# Substitutions in a minibinder against a nuclear transport factor 2 family protein

The target was a nuclear transport factor 2 family protein from Actinomycetes.

Target sequence: MIERRCAVSEPGDALAEVLAQLAIRDALYRFCRGVDRGDADAMFSAFHPDATDSHGPGGPEHIVPMLVQRFDETPRVGQHHITNVHAVVDGDVAAVESYFLLFNAQSEERGGEHELVGGRYLDRFERRNGEWRIAAREIVVDVARSPLFGSDLAGALPYVTGGRREKDPSAALFTQVRNQARVEEK

Starting binder sequence: MSEENLSPPQKTKLAQLRSFKKAAKKVYERLIKKAKDAGDEEYLEILESMYKKNMKNIEKMRNAIKSA

All structures and changes in binding described here came from computation, not from measurement.

## 1. M1E and M50L

The variant carrying M1E and M50L was predicted to bind more tightly than the starting design and became the current lead. In the binder's second helix, Met50 had packed against target Phe44, Pro49, Pro60 and Glu61. Leu50 kept all of these but Pro60, while binder Met61 lost its packing on target His62. Position 1, in a loop, made no persistent contact either way. The less flexible leucine may have suited this largely nonpolar patch, but neither substitution was tested alone.

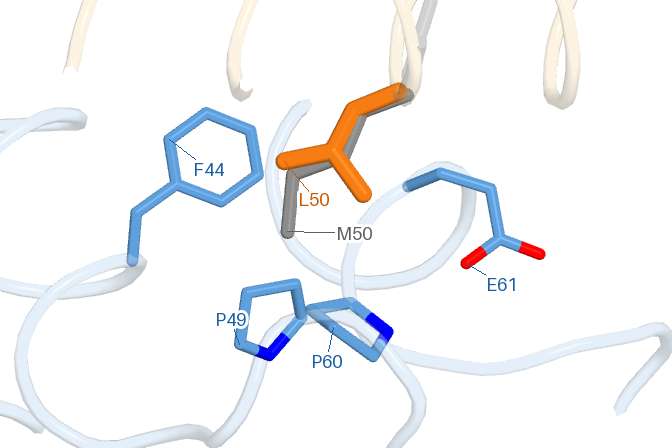
M50L beside target Phe44, Pro49, Pro60 and Glu61, with the old side chain in gray, the new one in orange and target residues in blue. These views use one predicted model apiece and draw its polar contacts as dashes; some don't hold up in repeat predictions, and the text doesn't count them.

## 2. I46T

I46T tightened predicted binding and was carried forward. Like isoleucine, threonine at this second-helix position rested on Pro49 in a target loop. A smaller, more polar side chain may have been sufficient there, although the unchanged contact did not explain the gain.

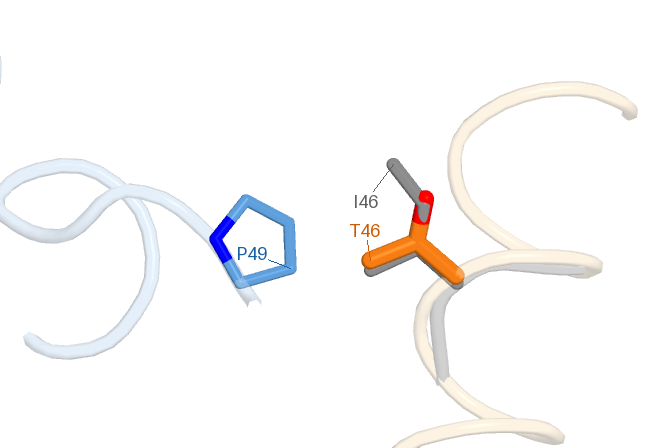
I46T beside target Pro49.

## 3. S19R and E29K

With S19R and E29K in the first helix, the binder was predicted to bind more weakly, and both were discarded. Ser19 had hydrogen-bonded to target Gln69, whereas Arg19 formed a salt bridge with target Glu73. Binder Arg30 gained another with target Glu166, and position 29 remained without a stable contact. The new, probably exposed ion pairs may not have compensated for the lost hydrogen bond.

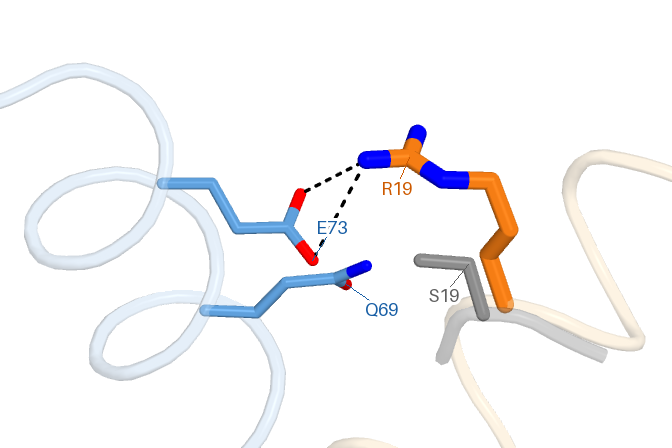
S19R beside target Gln69 and Glu73.

## 4. S19L and Y43N

Combining S19L with Y43N gave far weaker predicted binding, so the current lead stood. Leu19 could not replace the serine's side-chain hydrogen bond and only grazed target Gln69. In the second helix, Tyr43 had both packed on and hydrogen-bonded to target Asp41, which the shorter Asn43 scarcely reached. Either loss could have contributed.

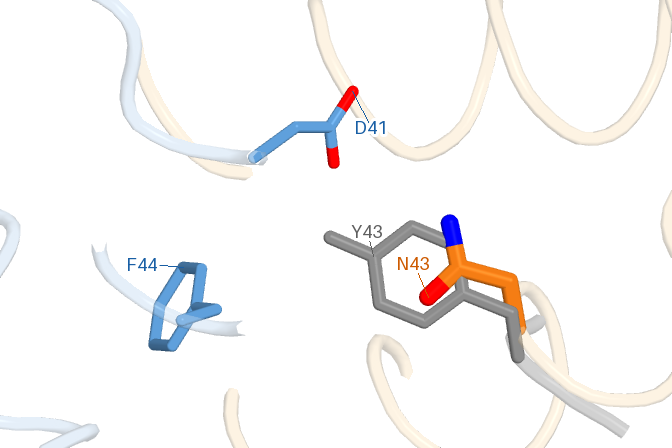
Y43N beside target Asp41 and Phe44.

## 5. A38S

A38S left predicted binding essentially unchanged and was not retained. Neither alanine nor serine at this first-helix position engaged the target consistently, so the added hydroxyl presumably had little to offer.

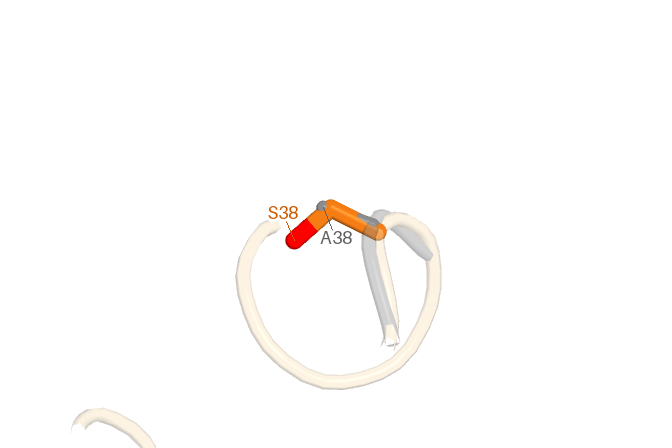
A38S, with no target residue near enough to be drawn.

## 6. A23E and L50K

The A23E and L50K variant was predicted to bind far more weakly and was dropped. It could not be placed reliably on the target. In the current lead, first-helix Ala23 lay against target Gln69, and Leu50 against target Phe44, Pro49 and Glu61. Larger, charged side chains may have been hard to accommodate at these packing sites, despite the acidic Glu61 near the lysine.

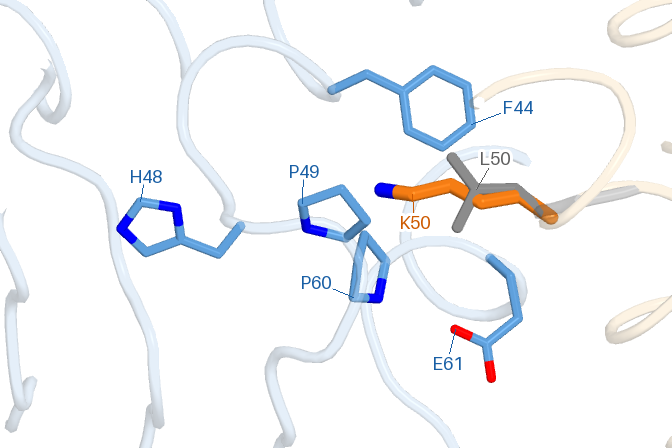
L50K, laid onto the earlier design's pose, beside target Phe44, His48, Pro49, Pro60 and Glu61.

## 7. N54V

Predicted binding was about the same with N54V, and asparagine was kept. In the second helix, Asn54 had packed on target Glu61 and hydrogen-bonded to its backbone. Valine gave up that bond but packed on both Glu61 and target His62, perhaps a roughly even exchange.

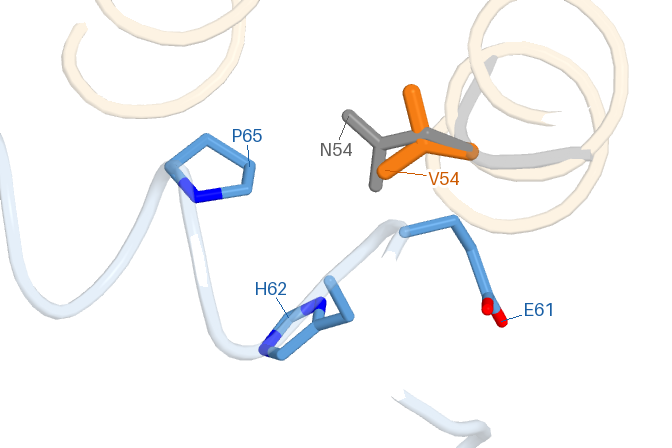
N54V beside target Glu61, His62 and Pro65.

## 8. K34E

K34E was predicted to make the binder associate far more weakly, and it was not adopted. First-helix Lys34 had formed a salt bridge with target Asp41, and the variant had no dependable binding pose. Reversing the charge probably turned an attraction into a repulsion between carboxylates.

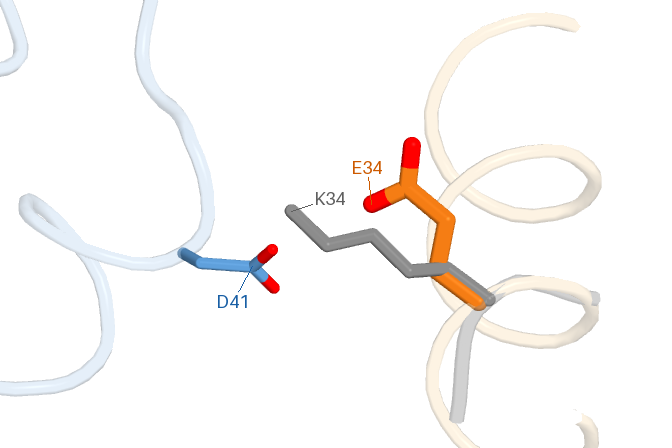
K34E, laid onto the earlier design's pose, beside target Asp41.

## 9. F20M

A large drop in predicted binding followed F20M, leaving the current lead in place. From the first helix, Phe20 had covered His62, Pro65 and Met66 on a target helix. Met20 retained only His62. A narrow, flexible chain apparently could not substitute for the broad aromatic ring, even though both were hydrophobic.

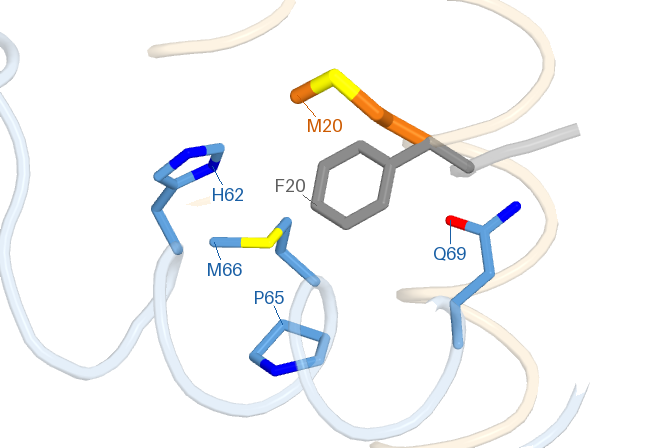
F20M beside target His62, Pro65, Met66 and Gln69.

## 10. A23E and R30H

Together, A23E and R30H were predicted to weaken binding greatly, and neither was kept. First-helix Arg30 had sat near the like-charged target Arg165, so histidine might have eased a repulsion, yet no credible pose emerged. Glutamate at position 23, where alanine had fitted against target Gln69, was shared with variant 6. This made it a plausible cause, although it was never tested alone.

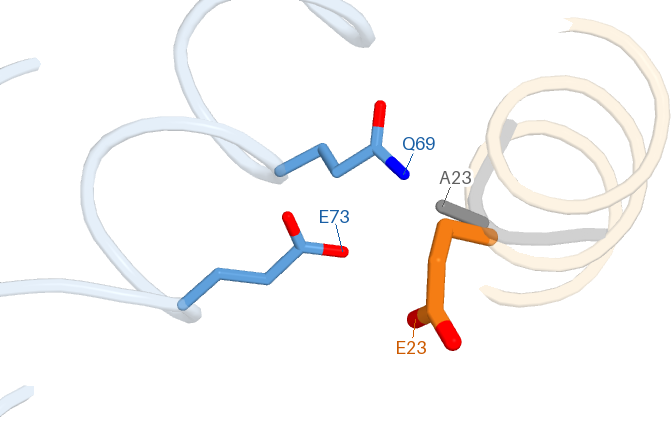
A23E, laid onto the earlier design's pose, beside target Gln69 and Glu73.

## 11. A23G and Y43W

The binder bearing A23G and Y43W was predicted to bind more weakly and was set aside. Without alanine's methyl group, Gly23 hardly met target Gln69, and glycine also tends to destabilize helices. Trp43 preserved the hydrogen bond to target Asp41 but shifted its packing from Asp41 to target Phe44. Elsewhere, binder Leu31 lost its packing on Asp41, and binder Arg30 came to rest against target Arg165. The effects of the two substitutions could not be separated.

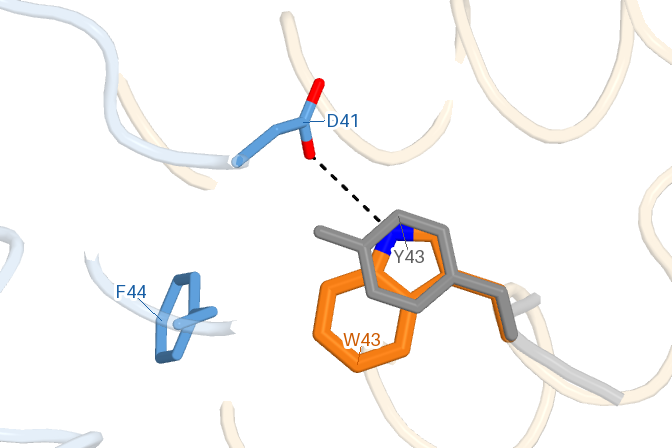
Y43W beside target Asp41 and Phe44.

## 12. V27L and M61Q

V27L with M61Q was predicted to bind more tightly, and this variant became the current lead. First-helix Val27 had packed only on target Val68, whereas the longer Leu27 also reached target Ala40 and Pro65. In the second helix, Met61 had merely brushed target His62, while Gln61 packed on Pro57 in a target loop. Binder Leu31 lost its packing on target Ala40 and Asp41. Better filling of the nonpolar surface by Leu27 was a reasonable explanation, but Gln61 may also have contributed.

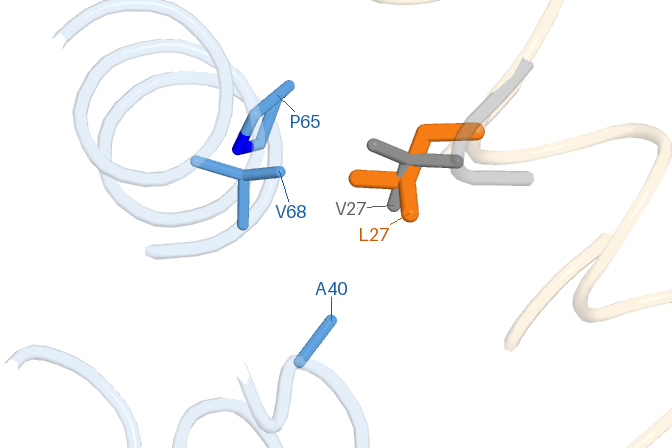
V27L beside target Ala40, Pro65 and Val68.

## 13. Y28L and T46V

Far weaker binding was predicted for Y28L with T46V, and the pair was not carried forward. The variant's position on the target was uncertain. First-helix Tyr28 had packed on target Phe44 and Pro65 and hydrogen-bonded to the backbone of target Glu61; leucine offered neither ring nor hydroxyl. Valine resembled both threonine and isoleucine, which had each packed on target Pro49, making Y28L the likelier cause.

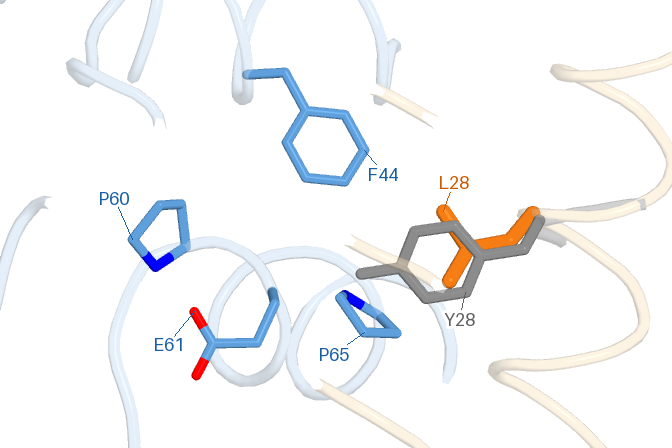
Y28L, laid onto the earlier design's pose, beside target Phe44, Pro60, Glu61 and Pro65.

## 14. A23G and Y28S

The A23G and Y28S variant was predicted to bind much more weakly than the current lead, which was retained. Gly23 lost the contact with target Gln69, and Ser28 maintained none of the tyrosine's interactions. Serine's hydroxyl was presumably too close to the binder's helix to reach the backbone of target Glu61, although the glycine may have shared responsibility.

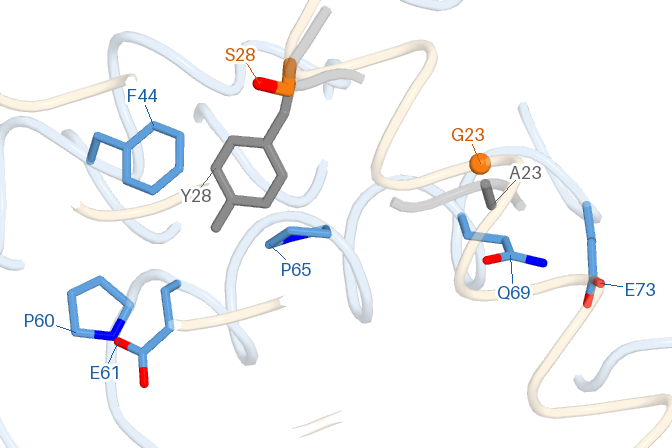
Y28S and A23G beside target Phe44, Pro60, Glu61, Pro65, Gln69 and Glu73.

## 15. L31N

L31N sharply weakened predicted binding and was discarded. First-helix Leu31 had packed on target Phe44, and with asparagine no reliable complex was obtained. A polar amide was probably a poor partner for that aromatic ring.

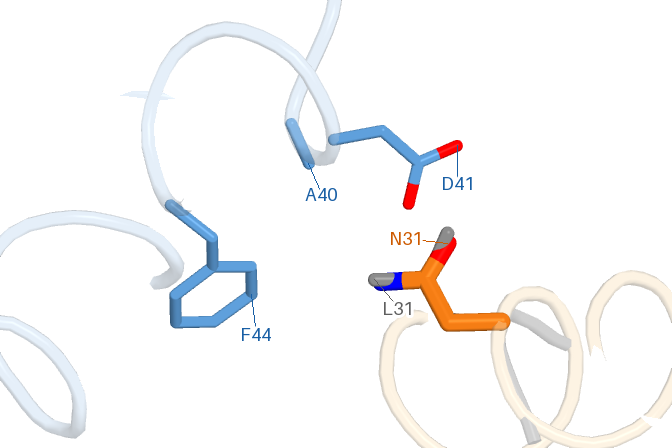
L31N, laid onto the earlier design's pose, beside target Ala40, Asp41 and Phe44.

## 16. L27I and L50W

With L27I and L50W, the binder was predicted to bind more weakly, so neither was adopted. Ile27 kept target Pro65 and Val68 but lost Ala40. Trp50 kept leucine's contacts, adding packing on target Pro60 and a hydrogen bond to the backbone of target Pro49, while binder Gln61 lost target Pro57. The bulky indole may have displaced the second helix, or isoleucine may have fitted less well.

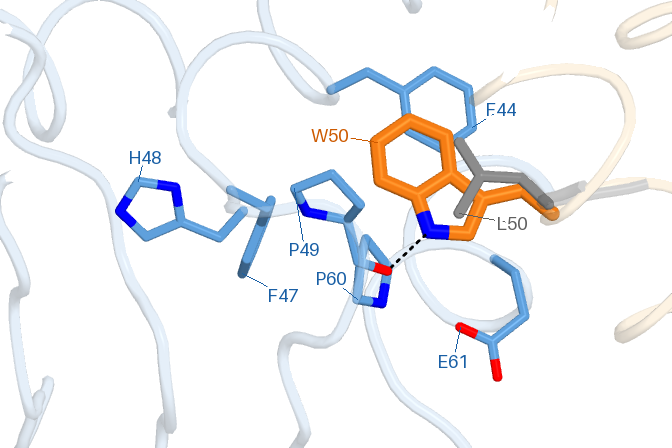
L50W beside target Phe44, Phe47, His48, Pro49, Pro60 and Glu61.

## Final design and target preferences

The best design was variant 12, which carried M1E, V27L, I46T, M50L and M61Q. It was predicted to bind far more tightly than the starting design, with a confidently modelled interface.

Final binder sequence: ESEENLSPPQKTKLAQLRSFKKAAKKLYERLIKKAKDAGDEEYLETLESLYKKNMKNIEKQRNAIKSA

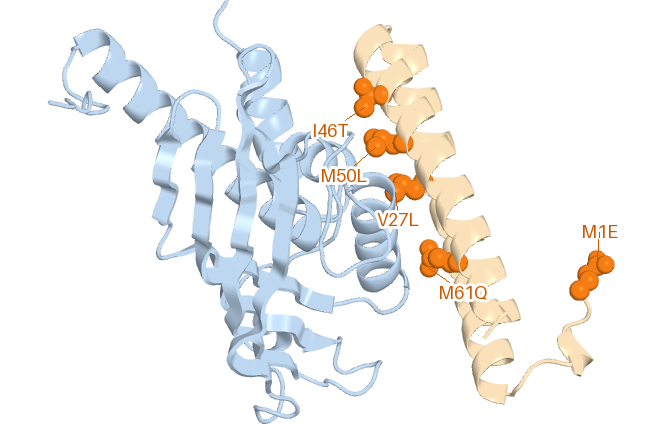
The final complex, with the target in pale blue, the binder in pale orange and side chains that differ from the start as orange spheres.

The predictions favored nonpolar coverage of target Phe44 and the helical surface around Pro65. On the binder, this meant phenylalanine at 20, leucine at 31 and a tyrosine at 28 that also bonded to the target's Glu61 backbone. Leucines at 27 and 50 and alanine at 23 were favored too, though only from paired substitutions. Threonine was preferred to isoleucine at 46, against target Pro49.

Among polar contacts, the predictions favored a positive side chain at binder position 34, opposite target Asp41. Paired variants also supported keeping binder Tyr43 against Asp41 and binder Ser19 against target Gln69, whereas position 54 accepted asparagine or valine. Changes to avoid were an acid at 34, an amide at 31 and methionine at 20, and less certainly a smaller residue at 28, glutamate or glycine at 23, and lysine or tryptophan at 50.